The surface that the binder covered lay on a UspA domain-containing protein from Phascolarctobacterium, and comprised an exposed strand, the helices on either side of it and part of a loop. All structures described here were modelled, and every effect on binding was a computational judgement of the interface, with nothing measured.

Target sequence: MLKRILVPIDGTEHSWRALEYACELVSYTRGSLVIMTVVSGRMKQHIVEFGSDCLYAQMGDEVLDAAHAILSGKNIDCTYLLENDNDIAKSILRAVGEQDCDGIVLGSRGMGVLEGLFRNSVSSVIVENADVPVTIVK

Starting minibinder, 63 residues: MSDEEIRAKVEELIRARERGIEIESPVPRSDIRSLLRIIAEEGVNNFVIRREGDFIYFRVYPQ

Folding the sequences together gives this model.
């Protein structure tokens, strides 16, 4: 149990605290982390003209780079996902199954660089629908 | 990897997905910016990129 933990991040202080907590958990289990960010999928009309969704997705990759820097030297097996999808909670729940995670660790609330993964509605849907333990880090 | 090669991979994945076949295609991690731009140009709105070592693996989802 707690051998493969999904950690959705959005670059806020709450998400970094969640990541640190998940690191602590897997240090005891010698488990792995799946670190994930979800960006908005409003790509169609703005991408060709302004590159806004492409730039927005690049910002998500930069959040993952920051997570990688935090985890550097911790000797933890990490997988990094960047997903573009309008339904953030659905994306997280899908990733749990696809990545064979046995737990989810979330920040409680954040101001979100990429539209805030940890809004009350997102965390409520995850808590209600996940088939694995969900930890909310305040 | 050239933009032409990356675009061919993206188009292959889109065609496979239209047939209900899910495949992953590796691209060097250094090409992530080109991949993201090409995905945007092809009008892909739902995708996942998995970063692993020197490679990234991407999939597309239906809208």
């Amino acid at each position: 149990m707690l051998k493969r933990i999904l950690v959705p991040i959005d670059g806020t202080e709450h998400s970094w605290r969640a990541l640190e907590y998940a690191c602590e958990l897997v240090s005891y289990t010698r488990g792995s982390l799946v670190i994930m960010t979800v960006v908005s999928g409003r790509m169609k009309q703005h991408i060709v003209e302004f590159g806004s969704d492409c730039l927005y997705a690049q910002m998500g990759d930069e959040v993952l780079d920051a997570a990688h820097a935090i985890l550097s030297g911790k000797n933890i097996d990490c997988t990094y996902l960047l997903e573009n999808d309008n339904d953030i909670a659905k994306s997280i729940l899908r990733a749990v199954g696809e990545q064979d995670c046995d737990g989810i660790v979330l920040g409680s609330r954040g101001m979100g660089v990429l539209e805030g993964l940890f809004r009350n509605s997102v965390s409520s849907v995850i808590v209600e629908n996940a088939d694995v333990p969900v930890t909310i880090v305040k | 990897m050239s933009d032409e090669e990356i675009r061919a991979k993206v188009e292959e994945l889109i065609r496979a997905r239209e047939r209900g076949i899910e495949i992953e295609s590796p691209v060097p991690r250094s090409d992530i910016r080109s991949l993201l731009r090409i995905i945007a140009e092809e009008g892909v709105n739902n995708f996942v990129i998995r970063r692993e070592g020197d490679f990234i693996y991407f999939r597309v989802y239906p809208q």

The first variant changed binder Leu36 to Ile, in the second helix. The starting design had no reliable placement on the target, so the leucine had no assignable contacts. With this substitution, the binder was predicted to grip about as tightly as before. It still lacked a dependable pose, which a swap between similar hydrophobic side chains was perhaps too modest to supply. The starting design remained the incumbent, the best design so far.

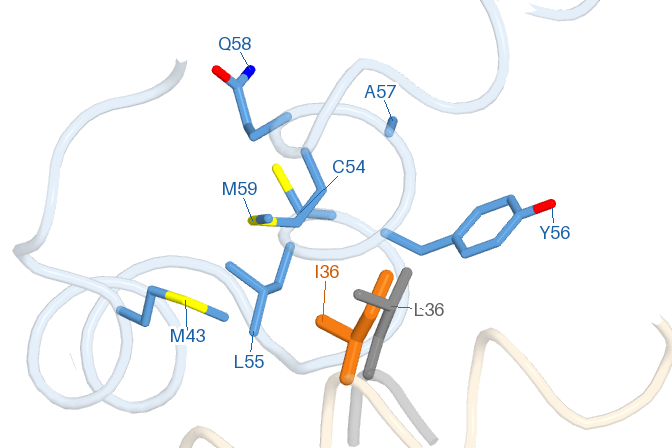
Leu36 to Ile near target Cys54, Ala57 and Gln58, with the old side chain in gray, the new one in orange and target residues in blue. Dashes in these pictures mark polar contacts in a single prediction; the text goes by what most predictions agree on, which may be fewer bonds.

Binder Tyr61 to Arg altered a loop residue that likewise had no known partners. The change greatly increased predicted affinity, and the variant became the incumbent. Arg61 formed salt bridges with target Glu83 and Glu98 and packed against target Arg94, despite their shared positive charge. A long cationic side chain reaching two carboxylates probably gave the binder an anchor that the neutral tyrosine could not.

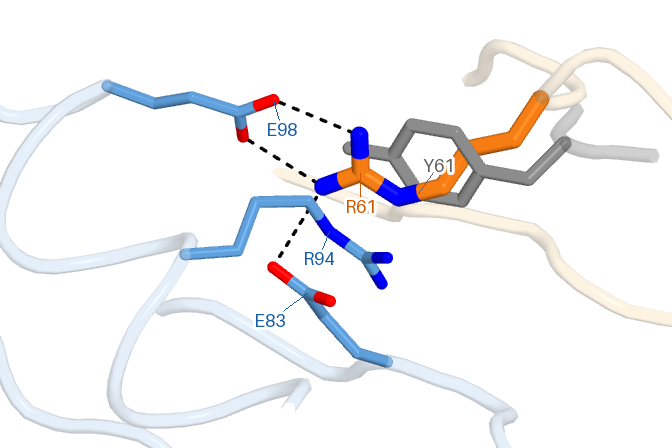
Tyr61 to Arg, with target Glu83, Arg94 and Glu98.

Binder Arg61 to Ala then replaced the side chain bridging those two glutamates with a methyl group. Following this substitution, modelled binding was sharply reduced, and the arginine stayed. The binder again had no convincing pose, which suggested that the gain had come from the arginine itself and that merely removing the tyrosine was not enough.

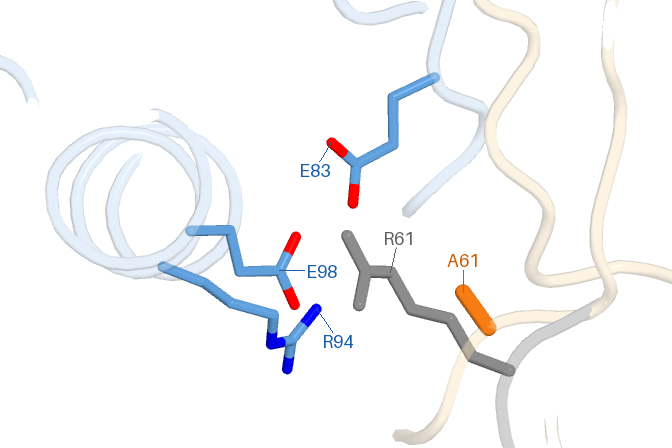
Arg61 to Ala, with target Glu83, Arg94 and Glu98.

In the binder's second strand, Phe47 to Trp enlarged a ring that lay against target Met43 and Asn84, at a position whose backbone hydrogen-bonded to that of Asn84. The model suggested that this left affinity higher, and Trp47 was carried forward. The tryptophan kept both interactions with Asn84 and traded Met43 for target Val39, Ala57 and Leu82. Its broader ring probably filled more of the hydrophobic space between the target's strand and helix.

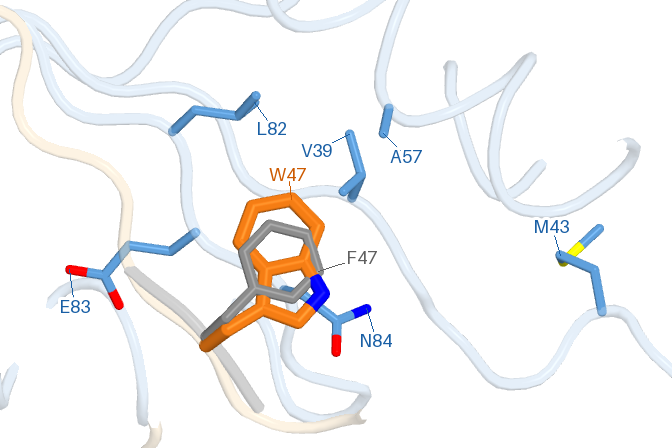
Phe47 to Trp, with target Val39, Met43, Ala57, Leu82 and Asn84.

One variant combined binder Leu36 to Phe with Asn46 to Lys. The leucine by now rested on target Ala57 and Gln58, while the asparagine, in a loop, had a backbone hydrogen bond to target Asn84. With both substitutions, the binder was expected to grip more tightly than the incumbent, and both were kept.

Phe36 retained the leucine's partners and added target Asp61 and Leu82, and Lys46 packed on target Asp85. Binder Asn45 took up a backbone hydrogen bond to Asn84, binder Ile49 met Leu82, and binder Glu22 came near the like charge of target Glu98. Fuller packing by the ring was a plausible cause, but the credit could not be divided between the two substitutions.

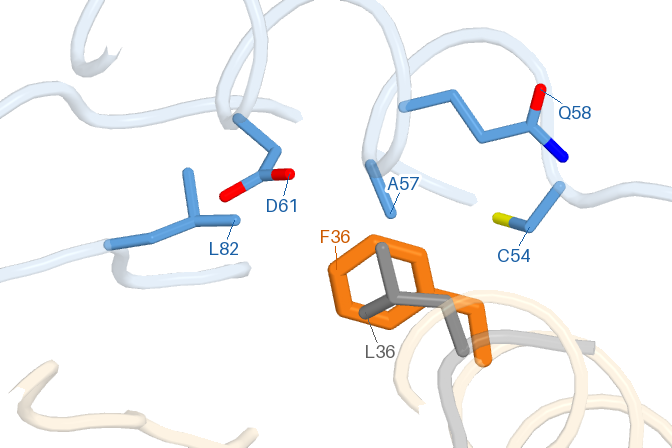
Leu36 to Phe, with target Ala57, Gln58, Asp61 and Leu82.

Binder Arg37 to Tyr changed a helix residue with no consistent target contact. It made no clear difference to predicted affinity and was not adopted. Tyr37 packed on target Cys54, as Phe36 now also did, but covering this apparently peripheral spot seemed to add little.

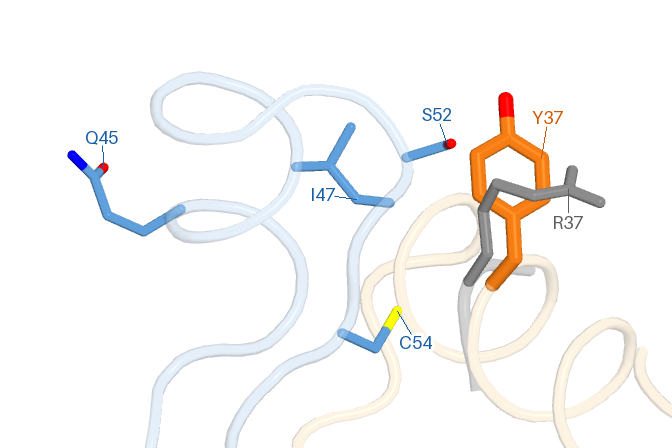
Arg37 to Tyr, with target Ser52 and Cys54.

Binder Asn45 to Glu affected a loop residue that hydrogen-bonded to the backbone of target Met43 and had a backbone hydrogen bond to target Asn84. Computed binding was essentially unaltered, so the incumbent stood. Glu45 preserved the bond to Asn84 and lost the one to Met43, which therefore appeared dispensable.

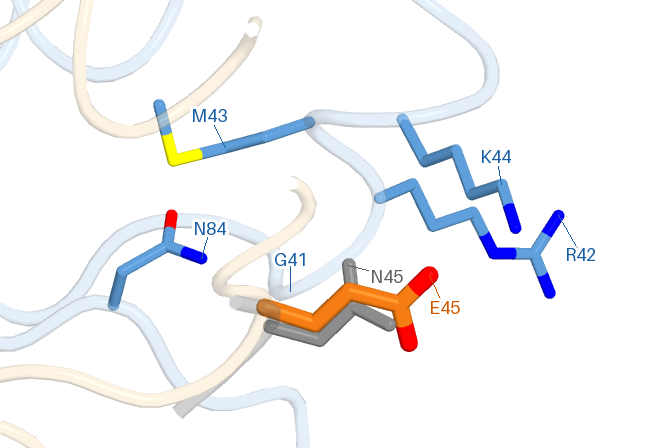
Asn45 to Glu, with target Met43, Lys44 and Asn84.

Binder Arg61 to Glu reversed the charge that paired with target Glu83 and Glu98 and sat beside target Arg94. The model put affinity far lower than before, and Arg61 was retained. The glutamate formed a salt bridge with Arg94, but gave up both original bridges and brought a negative charge close to Glu98. Binder Ile49 also lost its packing on target Leu82. With tyrosine, alanine and glutamate all faring poorly, the two target acids seemed to set this site's preference for a positive charge.

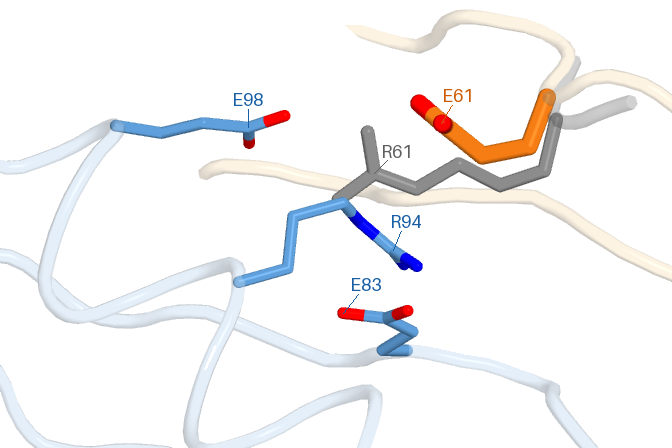
Arg61 to Glu, with target Glu83, Arg94 and Glu98.

Binder Glu41 to Tyr placed a ring at a helix position with no lasting hold on the target. The predicted grip stayed about level with that of the incumbent, which was kept. The tyrosine found no steady partner either, so the position probably lay outside the working interface.

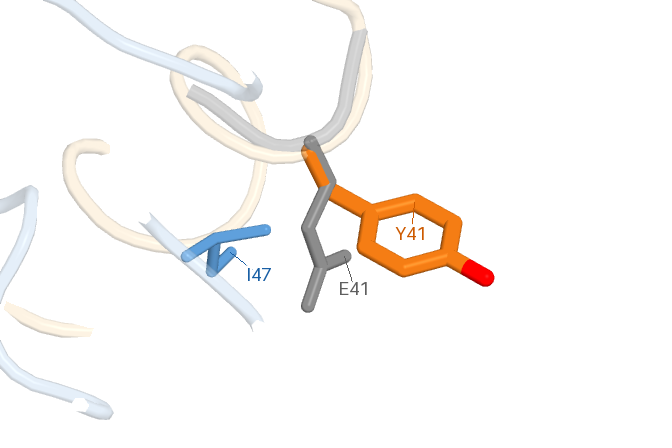
Glu41 to Tyr, with target Ile47.

Binder Arg51 to Gln shortened and neutralized a residue in the second strand. The arginine formed salt bridges with target Asp61 and Asp65, hydrogen-bonded to the Asp61 backbone, packed on target Leu64 and Tyr80, and paired its own backbone with Tyr80. The change decreased predicted affinity and was discarded. Gln51 kept the Tyr80 interactions and a hydrogen bond to Asp61, but lost Leu64 and both salt bridges. The smaller side chain probably covered too little of the target helix, with nothing gained in exchange.

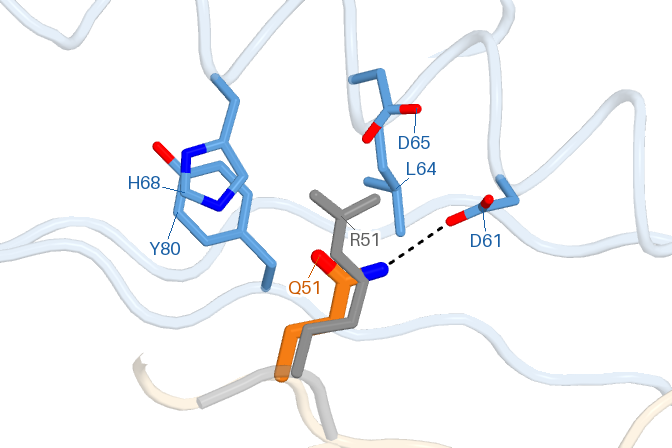
Arg51 to Gln, with target Asp61, Leu64, Asp65 and Tyr80.

Binder Phe36 to Val put a small branched side chain where the ring had touched target Ala57, Gln58, Asp61 and Leu82. Afterwards, modelled binding was much reduced, and Phe36 stayed. Valine reached only target Cys54 and Ala57. Binder Arg37 picked up Cys54, while binder Ile49 came away from Leu82. Valine was likely too short to span the space from the target's helix to its strand.

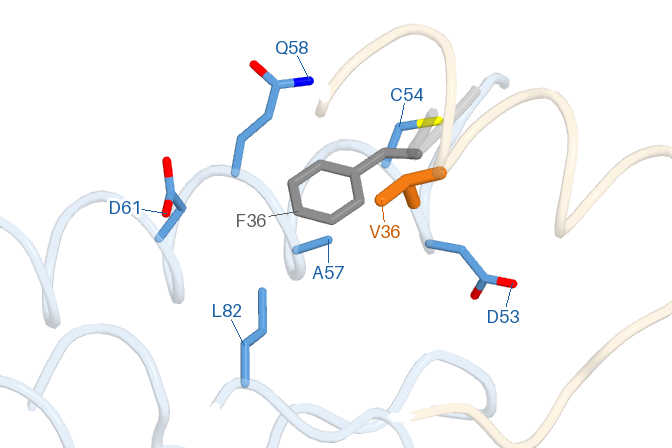
Phe36 to Val, with target Cys54, Ala57, Gln58, Asp61 and Leu82.

Binder Phe36 to Tyr was tried together with Arg51 to Pro. The phenylalanine sat on target Ala57, Gln58, Asp61 and Leu82, and the arginine engaged target Asp61, Leu64, Asp65 and Tyr80. The model indicated that the pair left affinity far lower, and neither was kept.

Tyr36 packed on Ala57 and Asp61 and hydrogen-bonded to the latter, but lost Gln58 and Leu82. Pro51 kept only its packing on Tyr80. Proline has no amide hydrogen to donate, which could explain the broken backbone pairing, and the tyrosine hydroxyl may have displaced the ring. Either substitution, or both, could have caused the drop.

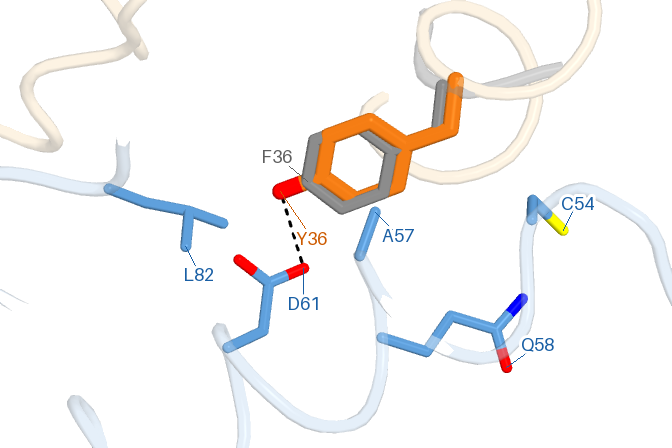
Phe36 to Tyr, with target Ala57, Gln58, Asp61 and Leu82.

Binder Ala40 to Val added bulk to a helix residue that only grazed target Met43. Once it was made, the binder was expected to hold about as tightly as the incumbent, and the alanine remained. Val40 packed on target Asp53, a charged partner that probably offered little to a hydrophobic side chain.

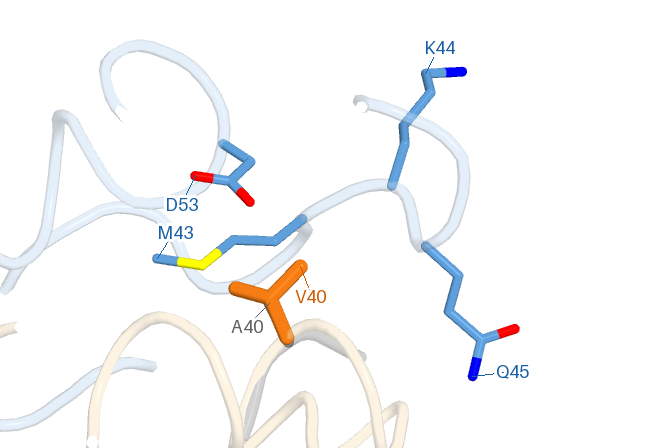
Ala40 to Val, with target Met43 and Asp53.

Binder Phe36 to Met exchanged the ring lying on target Ala57, Gln58, Asp61 and Leu82 for a flexible hydrophobic chain. This greatly decreased computed affinity, so the incumbent was unchanged. Methionine touched only Ala57, and binder Ile49 again lost Leu82. Taken with the valine result, this suggested that the site needed the breadth and rigidity of a ring as well as hydrophobicity.

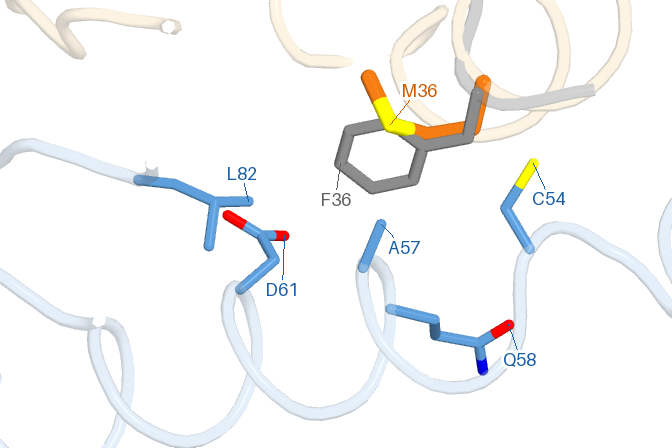
Phe36 to Met, with target Ala57, Gln58, Asp61 and Leu82.

Binder Arg51 to Tyr substituted an aromatic residue for the one that formed salt bridges with target Asp61 and Asp65 and lay against target Leu64 and Tyr80. Predicted binding was enhanced, and this variant became the incumbent. Tyr51 hydrogen-bonded to Asp61, kept the backbone pairing with Tyr80, and packed on Leu64, Tyr80 and Leu82, although binder Ile49 no longer packed on Leu82. Both glutamine and tyrosine had given up the salt bridges, but only tyrosine held Leu64 and added Leu82. Hydrophobic coverage thus appeared able to outweigh the lost charge.

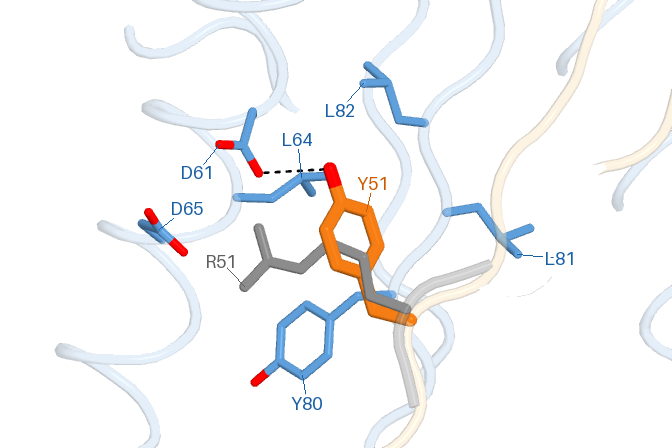
Arg51 to Tyr, with target Asp61, Leu64, Asp65, Tyr80 and Leu82.

Another variant paired binder Ala40 to Lys with Lys46 to Thr. In the incumbent, the alanine just brushed target Asp53 and the lysine packed on target Asp85. The model placed affinity far below its previous level, and both substitutions were dropped. Lys40 packed on Asp53 and formed a salt bridge with it, whereas Thr46 made only glancing contact with target Asn84 and Asp85. Losing the long cationic side chain beside Asp85 may have hurt, or Lys40 may have fitted poorly. The contacts did not explain so large a fall, and neither substitution was tested alone.

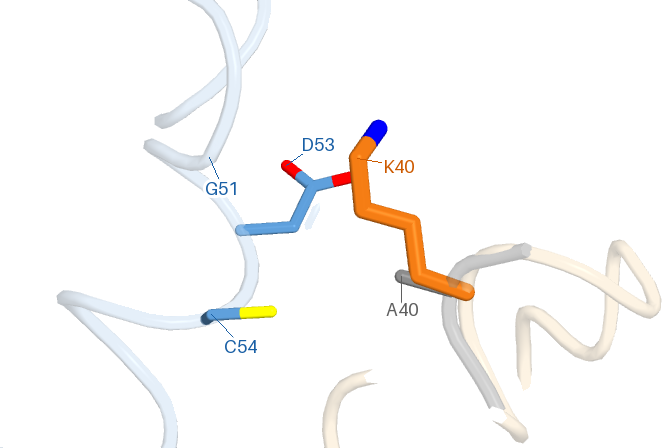
Ala40 to Lys, with target Asp53 and Cys54.

Binder Glu22 to Ser removed a negative charge from a loop close to target Glu98. The modelled grip was about the same as the incumbent's, and Glu22 was left in place. Serine made no regular contact with the target. Any repulsion between the two glutamates was probably weak, perhaps because it was screened by solvent.

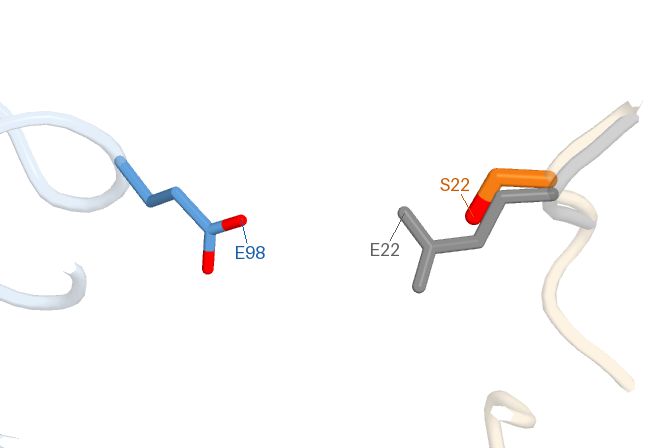
Glu22 to Ser, with target Glu98.

The best design overall carried Leu36 to Phe, Asn46 to Lys, Phe47 to Trp, Arg51 to Tyr and Tyr61 to Arg. It had a confidently modelled interface and was predicted to bind far better than the starting design.

Final sequence: MSDEEIRAKVEELIRARERGIEIESPVPRSDIRSLFRIIAEEGVNKWVIRYEGDFIYFRVRPQ

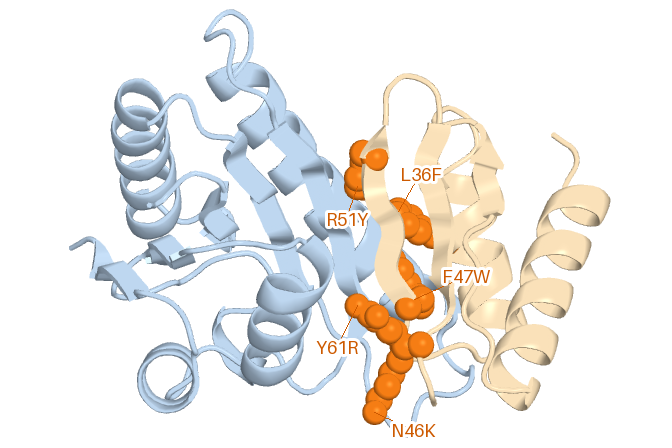
The whole final complex, with the target in pale blue, the binder in pale orange and side chains that differ from the start as orange spheres.

The predictions favored a binder that paired its second strand with the target's exposed strand, through backbone hydrogen bonds from binder Trp47, Ile49 and Tyr51 to target Asn84, Leu82 and Tyr80, respectively. They also favored three aromatic side chains around target Leu82: Phe36 extending to Ala57, Gln58 and Asp61, Trp47 to Ala57 and Asn84, and Tyr51 to Leu64 and Tyr80, with a hydrogen bond to Asp61. Binder position 61 called for arginine, bridging target Glu83 and Glu98. Lys46 against target Asp85 belonged to the preferred design, though its own contribution was unresolved. Binder Arg29 and Arg59 added salt bridges to target Asp61 and Glu98, respectively, but were never varied.

The predictions argued against tyrosine, alanine or glutamate at binder position 61, valine or methionine at 36, and glutamine at 51. The pairs Tyr36 with Pro51 and Lys40 with Thr46 were also disfavored. Single substitutions at binder positions 22, 37, 40, 41 and 45 made little computed difference, so the target appeared to reward strand pairing, aromatic packing and a well-placed positive charge more than extra contacts at the rim.